# Building a binder against a chagasin-domain protein

The target is a proteinase inhibitor I42 chagasin domain-containing protein from Eubacteriales.

Target sequence: MINYVFVNDLIEIQLEEPPNNRKWELDLPRGFQTIKGSYNPNGYTLIRKWVIQPLVPGEFTIYCYYRQLCCGNPIVETRAYRIIVQ

Starting binder, a 92-residue minibinder: GNYSETLLASHEGFSIYEIEKNGKKYLEAIMELPGAGIYAIDKNFFKDQSKEFLEVFKDKFSEEQKEEIVKAFEKAAKEFYKENGLKYEENQ

Structure prediction before any mutation:
Amino acid sequence: MINYVFVNDLIEIQLEEPPNNRKWELDLPRGFQTIKGSYNPNGYTLIRKWVIQPLVPGEFTIYCYYRQLCCGNPIVETRAYRIIVQ
Amino acid sequence: GNYSETLLASHEGFSIYEIEKNGKKYLEAIMELPGAGIYAIDKNFFKDQSKEFLEVFKDKFSEEQKEEIVKAFEKAAKEFYKENGLKYEENQ
């Protein structure tokens, strides 16, 4: 999946995060900023959310890592989002 | 006070509710983007969504309700930007 945006657009990332001792981590590339991050926003249970903003044009992949919170914090799932910033 | 909410229609992560509070009725737009994923929210997102919403439901709403729905989407846009520490600029 390729996502097309313009510089300064807002991008919302939502990920399911049940209370199972695991947490999503956002690996944001240079050229982006995080506007806000939250968990259970606006009454949504089990959703990890970030609003980010690209500051420069280019092609990027945003990685999100799902980590176990114990036992050395291994990654148990990875999501990757391909973004073209115009 | 007297308060009720009635869902009137939903489309693509937006729902229009009729709110009655203390004898006054008005419409409210709620954004609930569906599921896990990544969503581009450009400066025209809320305006474009209101236009699509009204096209999908063109035969369901009165002209007065359609005007109110446009305003409800604009209010939802302002609230979204405010929640993120930003101000919403209305486009021409």

Every structure and every effect on binding described here is a computer prediction; none of it comes from a laboratory measurement.

## The edge strand and the second helix

I38 sits in the binder's fourth strand, its side chain packed against the target's I11, I13, Y81 and I83. The mutation is I38Y. Does it reduce the binder's affinity for the target? Yes, by a wide margin, according to the prediction. The model no longer settles on a dependable way of docking, so there are no new contacts to read. Tyrosine is larger than isoleucine and brings a polar hydroxyl to a mostly greasy patch, which may be why it is poorly tolerated. The parent sequence, meaning the best design so far, stays as it is.

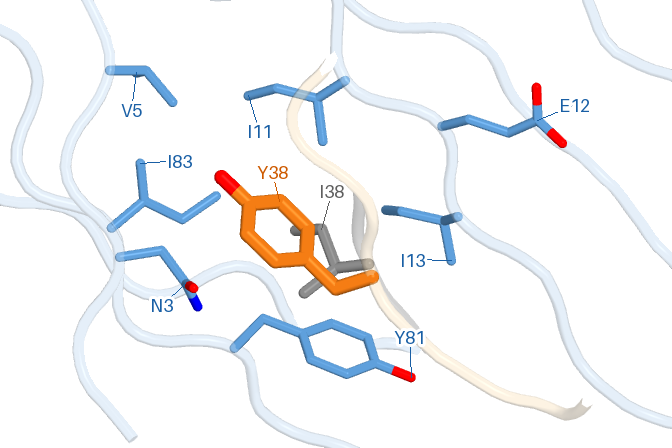
Close-up of I38Y, with the old side chain in gray, the new one in orange and target residues including I11, I13, Y81 and I83 in blue. Dashes in these pictures mark polar contacts in a single prediction; the discussion ignores those that don't recur across predictions.

F80 lies on the binder's second helix and packs on the target's L10. Is there any binding benefit from F80H? None is predicted. It's a serious liability, and the binder again loses its well-defined placement on the target. Histidine keeps a ring, but a smaller and more polar one, probably a weaker partner for a leucine. F80 stays in the parent sequence.

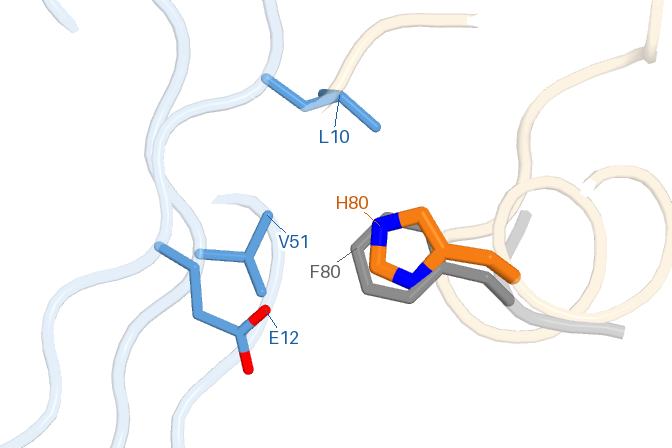
Close-up of F80H, with the target's L10, E12 and V51.

## The loop and the strand it leads into

A36 is in the loop just before strand four. Its small side chain makes only slight contact with the target's Q14, L15, E16 and R79. How's binding affected by A36Q? It isn't, really: the predicted affinity is about the same. Yet the contacts do change. Q36 packs on L15 and E16, and its side chain hydrogen-bonds to the backbone of E16. The added contacts evidently bring no clear net gain, and the model doesn't show what offsets them. Alanine stays.

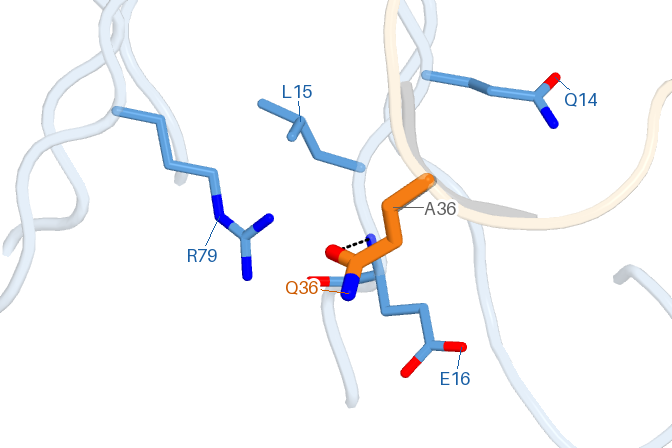
Close-up of A36Q, with the target's Q14, L15, E16 and R79.

The same alanine, with the same light contacts, now takes a longer and positively charged side chain: A36R. Is this variant going to bind the target worse? Yes, worse, the model says, and no reliable docking arrangement comes with it. The target's own R79 is close by, so two like charges may be part of the problem. The parent sequence keeps A36.

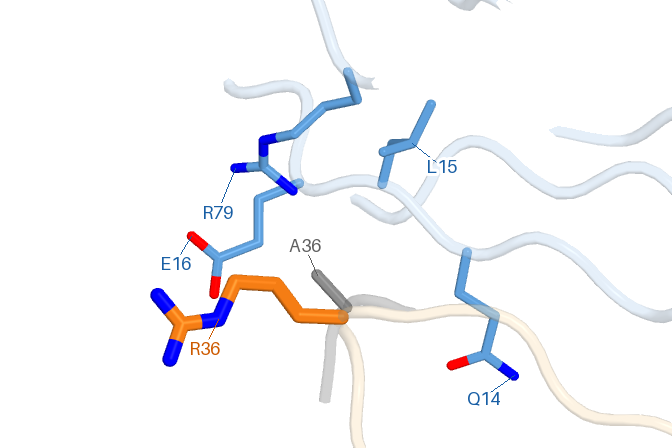
Close-up of A36R, with the target's Q14, L15, E16 and R79.

Further along strand four, I41 pairs backbone to backbone with the target's L10 and also packs its side chain on that leucine. Would the I41V variant bind the target better or worse than the parent sequence? Much worse, by prediction, with no trustworthy pose left to inspect. Valine is just as nonpolar but smaller, so it may offer L10 too little surface. I41 remains.

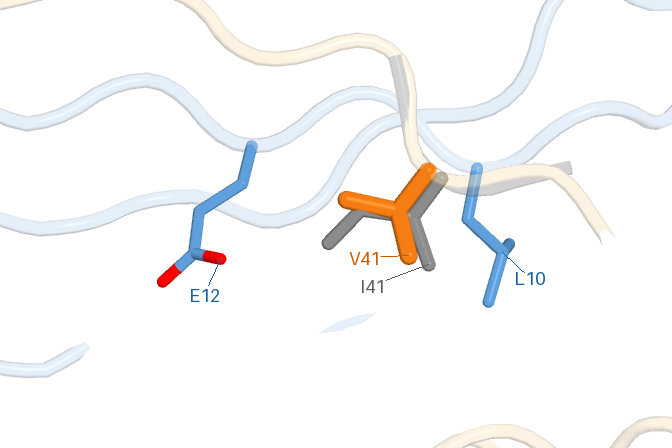
Close-up of I41V, with the target's L10 and E12.

Back at position 36, the parent sequence still has alanine, lightly touching Q14, L15, E16 and R79. The mutation is A36N. Does it reduce the binder's affinity for the target? No, the predicted affinity increases. N36 packs on L15, E16 and R79, and its side chain hydrogen-bonds to the backbone of E16. Glutamine makes that same hydrogen bond without a gain, so the bond alone can't explain the result. Asparagine's shorter side chain may simply fit better here. A36N is carried forward into the parent sequence.

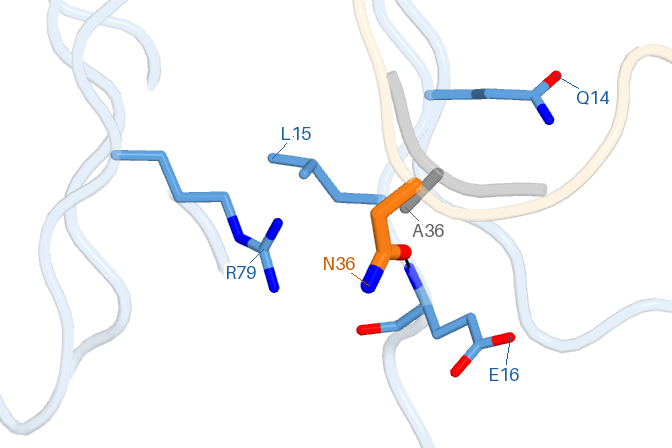
Close-up of A36N, with the target's Q14, L15, E16 and R79.

P34 is in the same loop and makes only slight contact with the target's Q14. Any binding benefit from P34Y? None; the model predicts a heavy loss, and the binder's position on the target becomes uncertain. So a residue with little contact of its own can still matter. Tyrosine is much bulkier than proline, and this stretch may have no room for it. P34 stays.

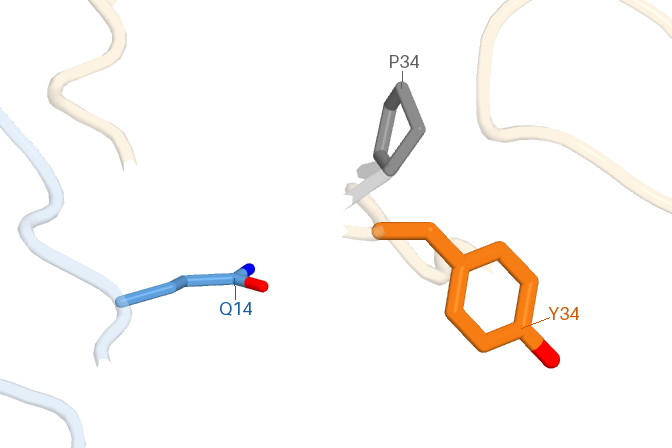
Close-up of P34Y, with the target's Q14.

## The tail, the strand and the loop

L86 is in the loop after the second helix, near the end of the binder, where it packs on the target's L10. How's binding affected by L86M? It isn't, noticeably; the prediction is about level with the parent sequence. M86 still packs on L10, and elsewhere the binder's E32 picks up a contact with the target's N42. Leucine and methionine are both nonpolar and similar in size, which fits the neutral result. The mutation isn't carried forward.

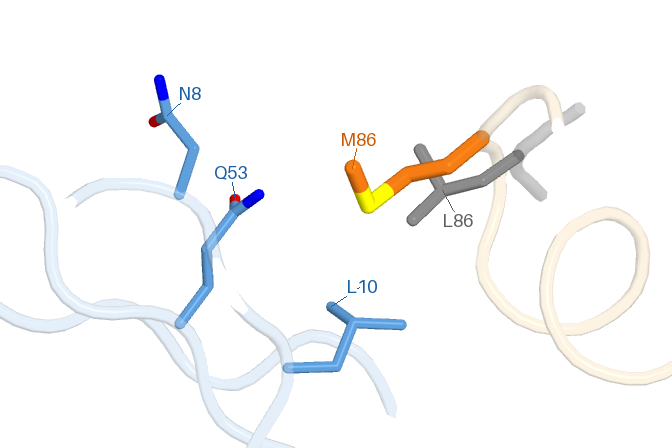
Close-up of L86M, with the target's N8, L10 and Q53.

I38 returns, still packed against I11, I13, Y81 and I83 of the target. This time the mutation is I38K. Is the variant going to bind the target worse? Yes, far worse, the model predicts, and it offers no clear docked structure. Lysine puts a positive charge among mainly nonpolar neighbors, and burying a charge there is likely to be costly. The parent sequence keeps its isoleucine.

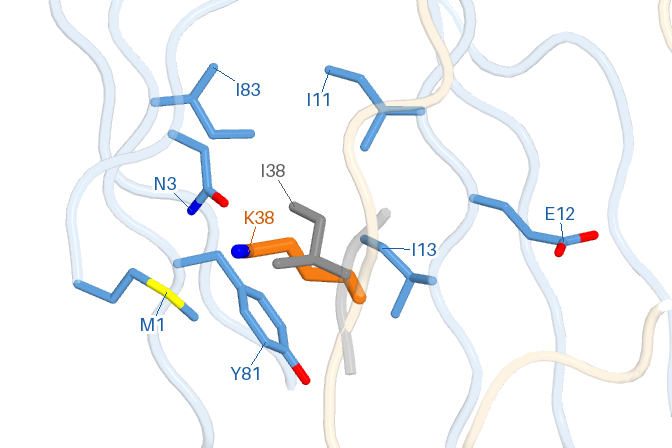
Close-up of I38K, with target residues including I11, I13, Y81 and I83.

I41, which pairs with L10 through its backbone and packs on it through its side chain, is now changed to an aromatic residue: I41Y. Would this variant bind the target better or worse than the parent sequence? Much worse, according to the prediction, and the interface can't be modelled with confidence. Tyrosine has surface to spare, but its hydroxyl is polar, and that may sit badly beside L10. I41 stays.

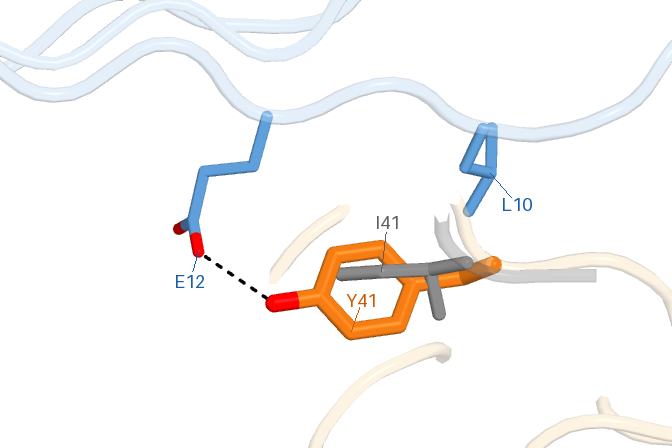
Close-up of I41Y, with the target's L10 and E12.

P34, with its slight contact to Q14, is next trimmed to the smallest residue of all: P34G. Does the mutation reduce the binder's affinity for the target? Yes, affinity is predicted to fall, though less drastically than with tyrosine. Here too the model can't place the binder firmly. Glycine is far more flexible than proline, so the loop may lose some of the stiffness that holds it in shape. Proline remains.

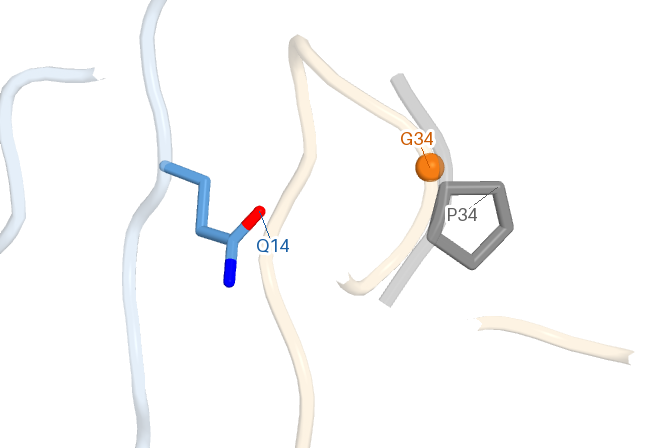
Close-up of P34G, with the target's Q14.

One more aromatic goes in at I41, the residue that pairs with and packs on L10: I41F. Any binding benefit from it? No benefit, no harm, the model suggests. F41 keeps both the backbone pairing with L10 and the packing against it. Set beside tyrosine, which differs only by a hydroxyl, this result suggests that the polar group is the trouble and that an aromatic ring as such is acceptable. The parent sequence keeps I41.

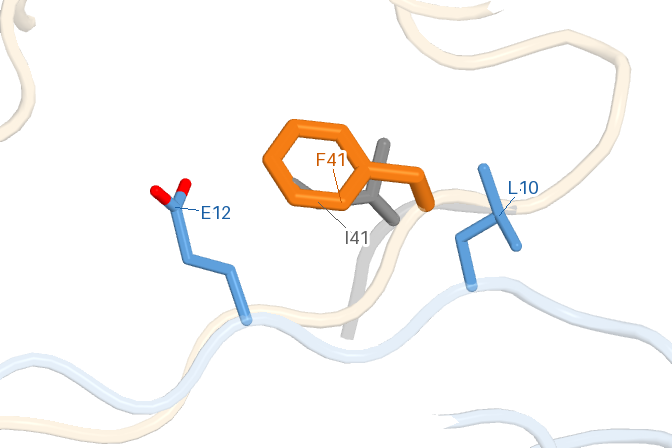
Close-up of I41F, with the target's L10 and E12.

## The second helix

N84 is on the second helix, one turn along from F80, and packs on the target's I35 and V51. How's binding affected by N84I? Positively, by prediction. I84 packs on I35, K36 and V51, and the neighboring L86 gains a contact with I35, while F80 gives up its packing on L10. A nonpolar side chain is a natural match for I35 and V51, which probably accounts for the gain. N84I joins A36N in the parent sequence.

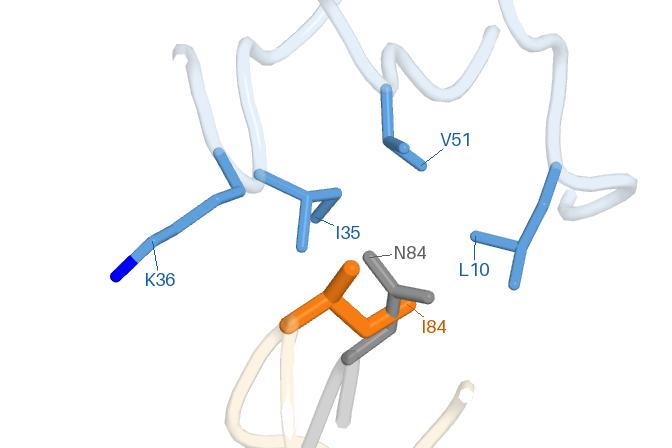
Close-up of N84I, with the target's L10, I35, K36 and V51.

With I84 in place, F80 packs on the target's V51. The mutation is F80S. Is this variant going to bind the target worse? Yes, far worse, the model predicts, with no dependable arrangement to examine. Serine is small and polar, so most of the greasy surface facing V51 is gone. F80 stays.

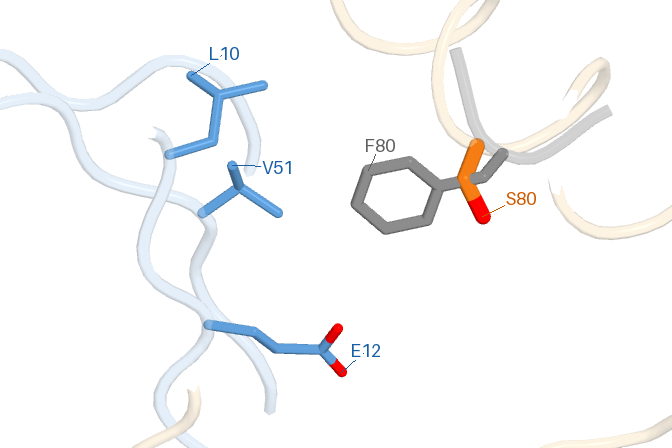
Close-up of F80S, with the target's L10, E12 and V51.

## From the loop into the strand, and back to the helix

L33 is in the loop ahead of strand four, where its backbone hydrogen-bonds to the target's Q14. Would the L33A variant bind the target better or worse than the parent sequence? Far better, by prediction. A33 keeps the backbone hydrogen bond. Around it, E5 and Y17 now pack on the target's Y44, and G13 forms a backbone hydrogen bond to Q14. In exchange, G35 loses its bond to Q14, N36 its packing on E16, and I38 its contact with I83. The smaller side chain may let the binder settle differently, but the contacts don't show which change matters most. L33A is carried forward.

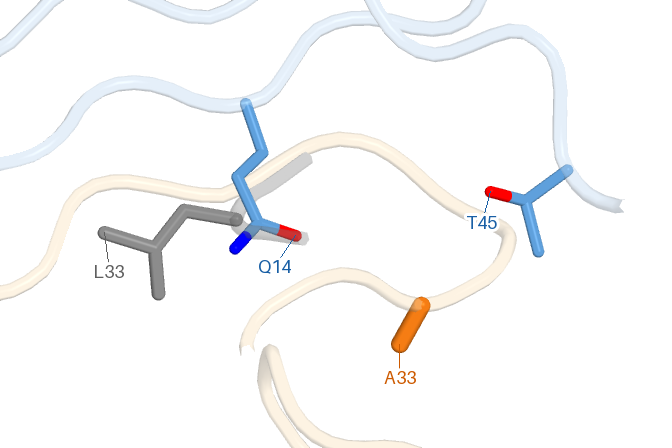
Close-up of L33A, with the old binder laid onto the new pose and the target's Q14 and T45.

Y39, in strand four, pairs backbone to backbone with the target's E12 and packs its ring on Q14. The mutation is Y39L. Does it reduce the binder's affinity for the target? Yes, sharply, the model says. L39 keeps the pairing with E12 but loses the packing on Q14. The contacts of E5 and Y17 with Y44 vanish, as does G13's hydrogen bond to Q14. N36 regains E16, and I84 touches K36 and V51, but this evidently doesn't compensate. Leucine lacks tyrosine's broad ring and hydroxyl, and either could be what is missed. Y39 remains.

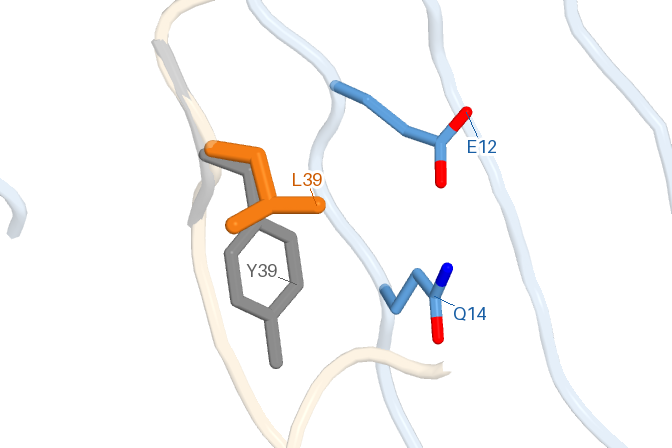
Close-up of Y39L, with the target's E12 and Q14.

F80 now packs on both L10 and V51 of the target. Any binding benefit from F80L? None. It's predicted to be a major liability, and the docked position is no longer clear. Leucine is nonpolar too, so greasiness alone doesn't seem to be enough; the larger aromatic ring probably matters. The parent sequence keeps F80.

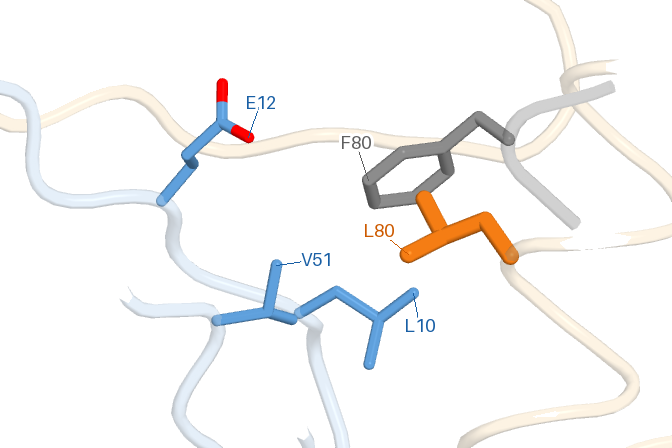
Close-up of F80L, with the target's L10, E12 and V51.

I38 currently packs on I11, I13 and Y81 of the target. How's binding affected by I38S? Very negatively, according to the model, which can't settle on a pose. Serine is smaller than isoleucine and polar, so it has little to offer this nonpolar patch. I38 stays.

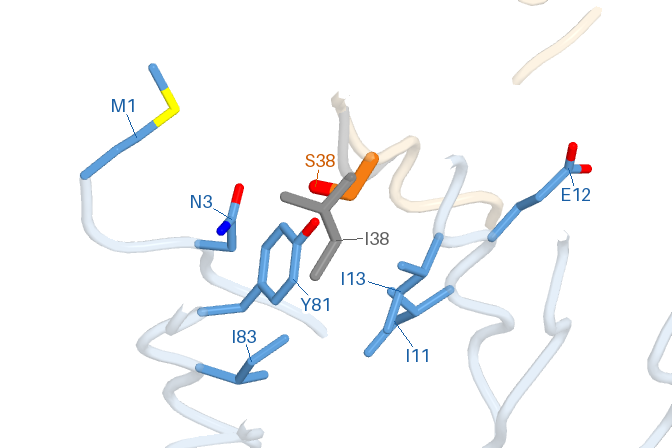
Close-up of I38S, with target residues including I11, I13 and Y81.

G35, in the loop, makes a backbone hydrogen bond to the target's E16. The mutation is G35Y. Is the variant going to bind the target worse? Yes, much worse, by prediction. Y35 loses that hydrogen bond and only grazes Q14. G13's bond to Q14, Y17's packing on Y44 and M31's packing on E12 go too, while I41 gains E12 and I84 gains K36 and V51. A bulky side chain where glycine has none probably disturbs the close approach of the loop. Glycine remains.

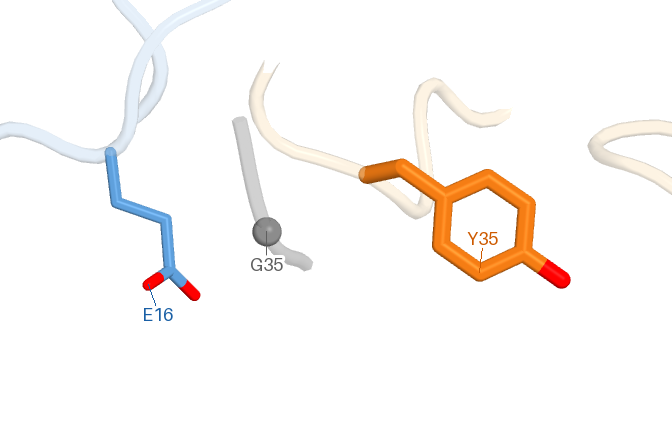
Close-up of G35Y, with the target's E16.

## The finished interface

The best design carries A36N, N84I and L33A, and is predicted to bind far better than the starting one.

Final binder: GNYSETLLASHEGFSIYEIEKNGKKYLEAIMEAPGNGIYAIDKNFFKDQSKEFLEVFKDKFSEEQKEEIVKAFEKAAKEFYKEIGLKYEENQ

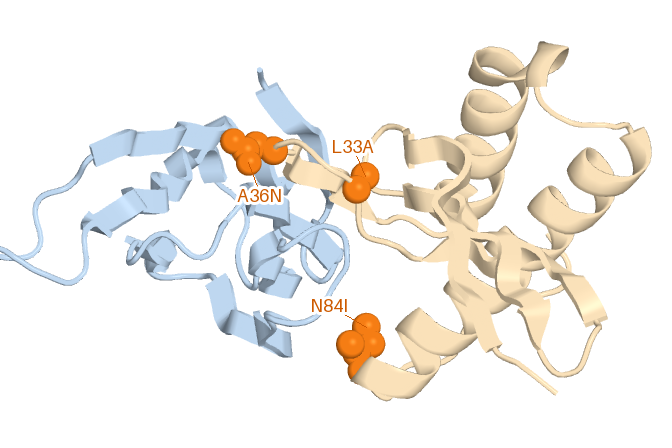
The whole final complex, with the target in pale blue, the binder in pale orange and the side chains that differ from the start as orange spheres.

## What this target wants from a binder

The predictions favor a binder strand laid along the target's L10 to Q14 stretch, with nonpolar side chains wherever it meets nonpolar ones. Position 38 should stay isoleucine: tyrosine, lysine and serine are all predicted to fail there. Position 41 needs a large, wholly nonpolar side chain, with isoleucine and phenylalanine about equal, valine apparently too small and tyrosine too polar. Position 39 favors tyrosine over leucine, the only alternative tried.

On the helix, position 80 calls for phenylalanine, since histidine, serine and leucine all look much worse. Position 84 gains from isoleucine facing I35 and V51, and position 86 accepts leucine or methionine against L10.

The loop asks for restraint. Proline at 34 and glycine at 35 are best left alone, even though proline touches little. Alanine is strongly favored over leucine at 33, for reasons the contacts leave open. At 36, asparagine comes out ahead, glutamine and alanine are about level, and arginine is best avoided near R79.

The final model also shows E32 paired with the target's K49 and E83 with its K36. Opposite charges suit those spots, but no mutation tests either one.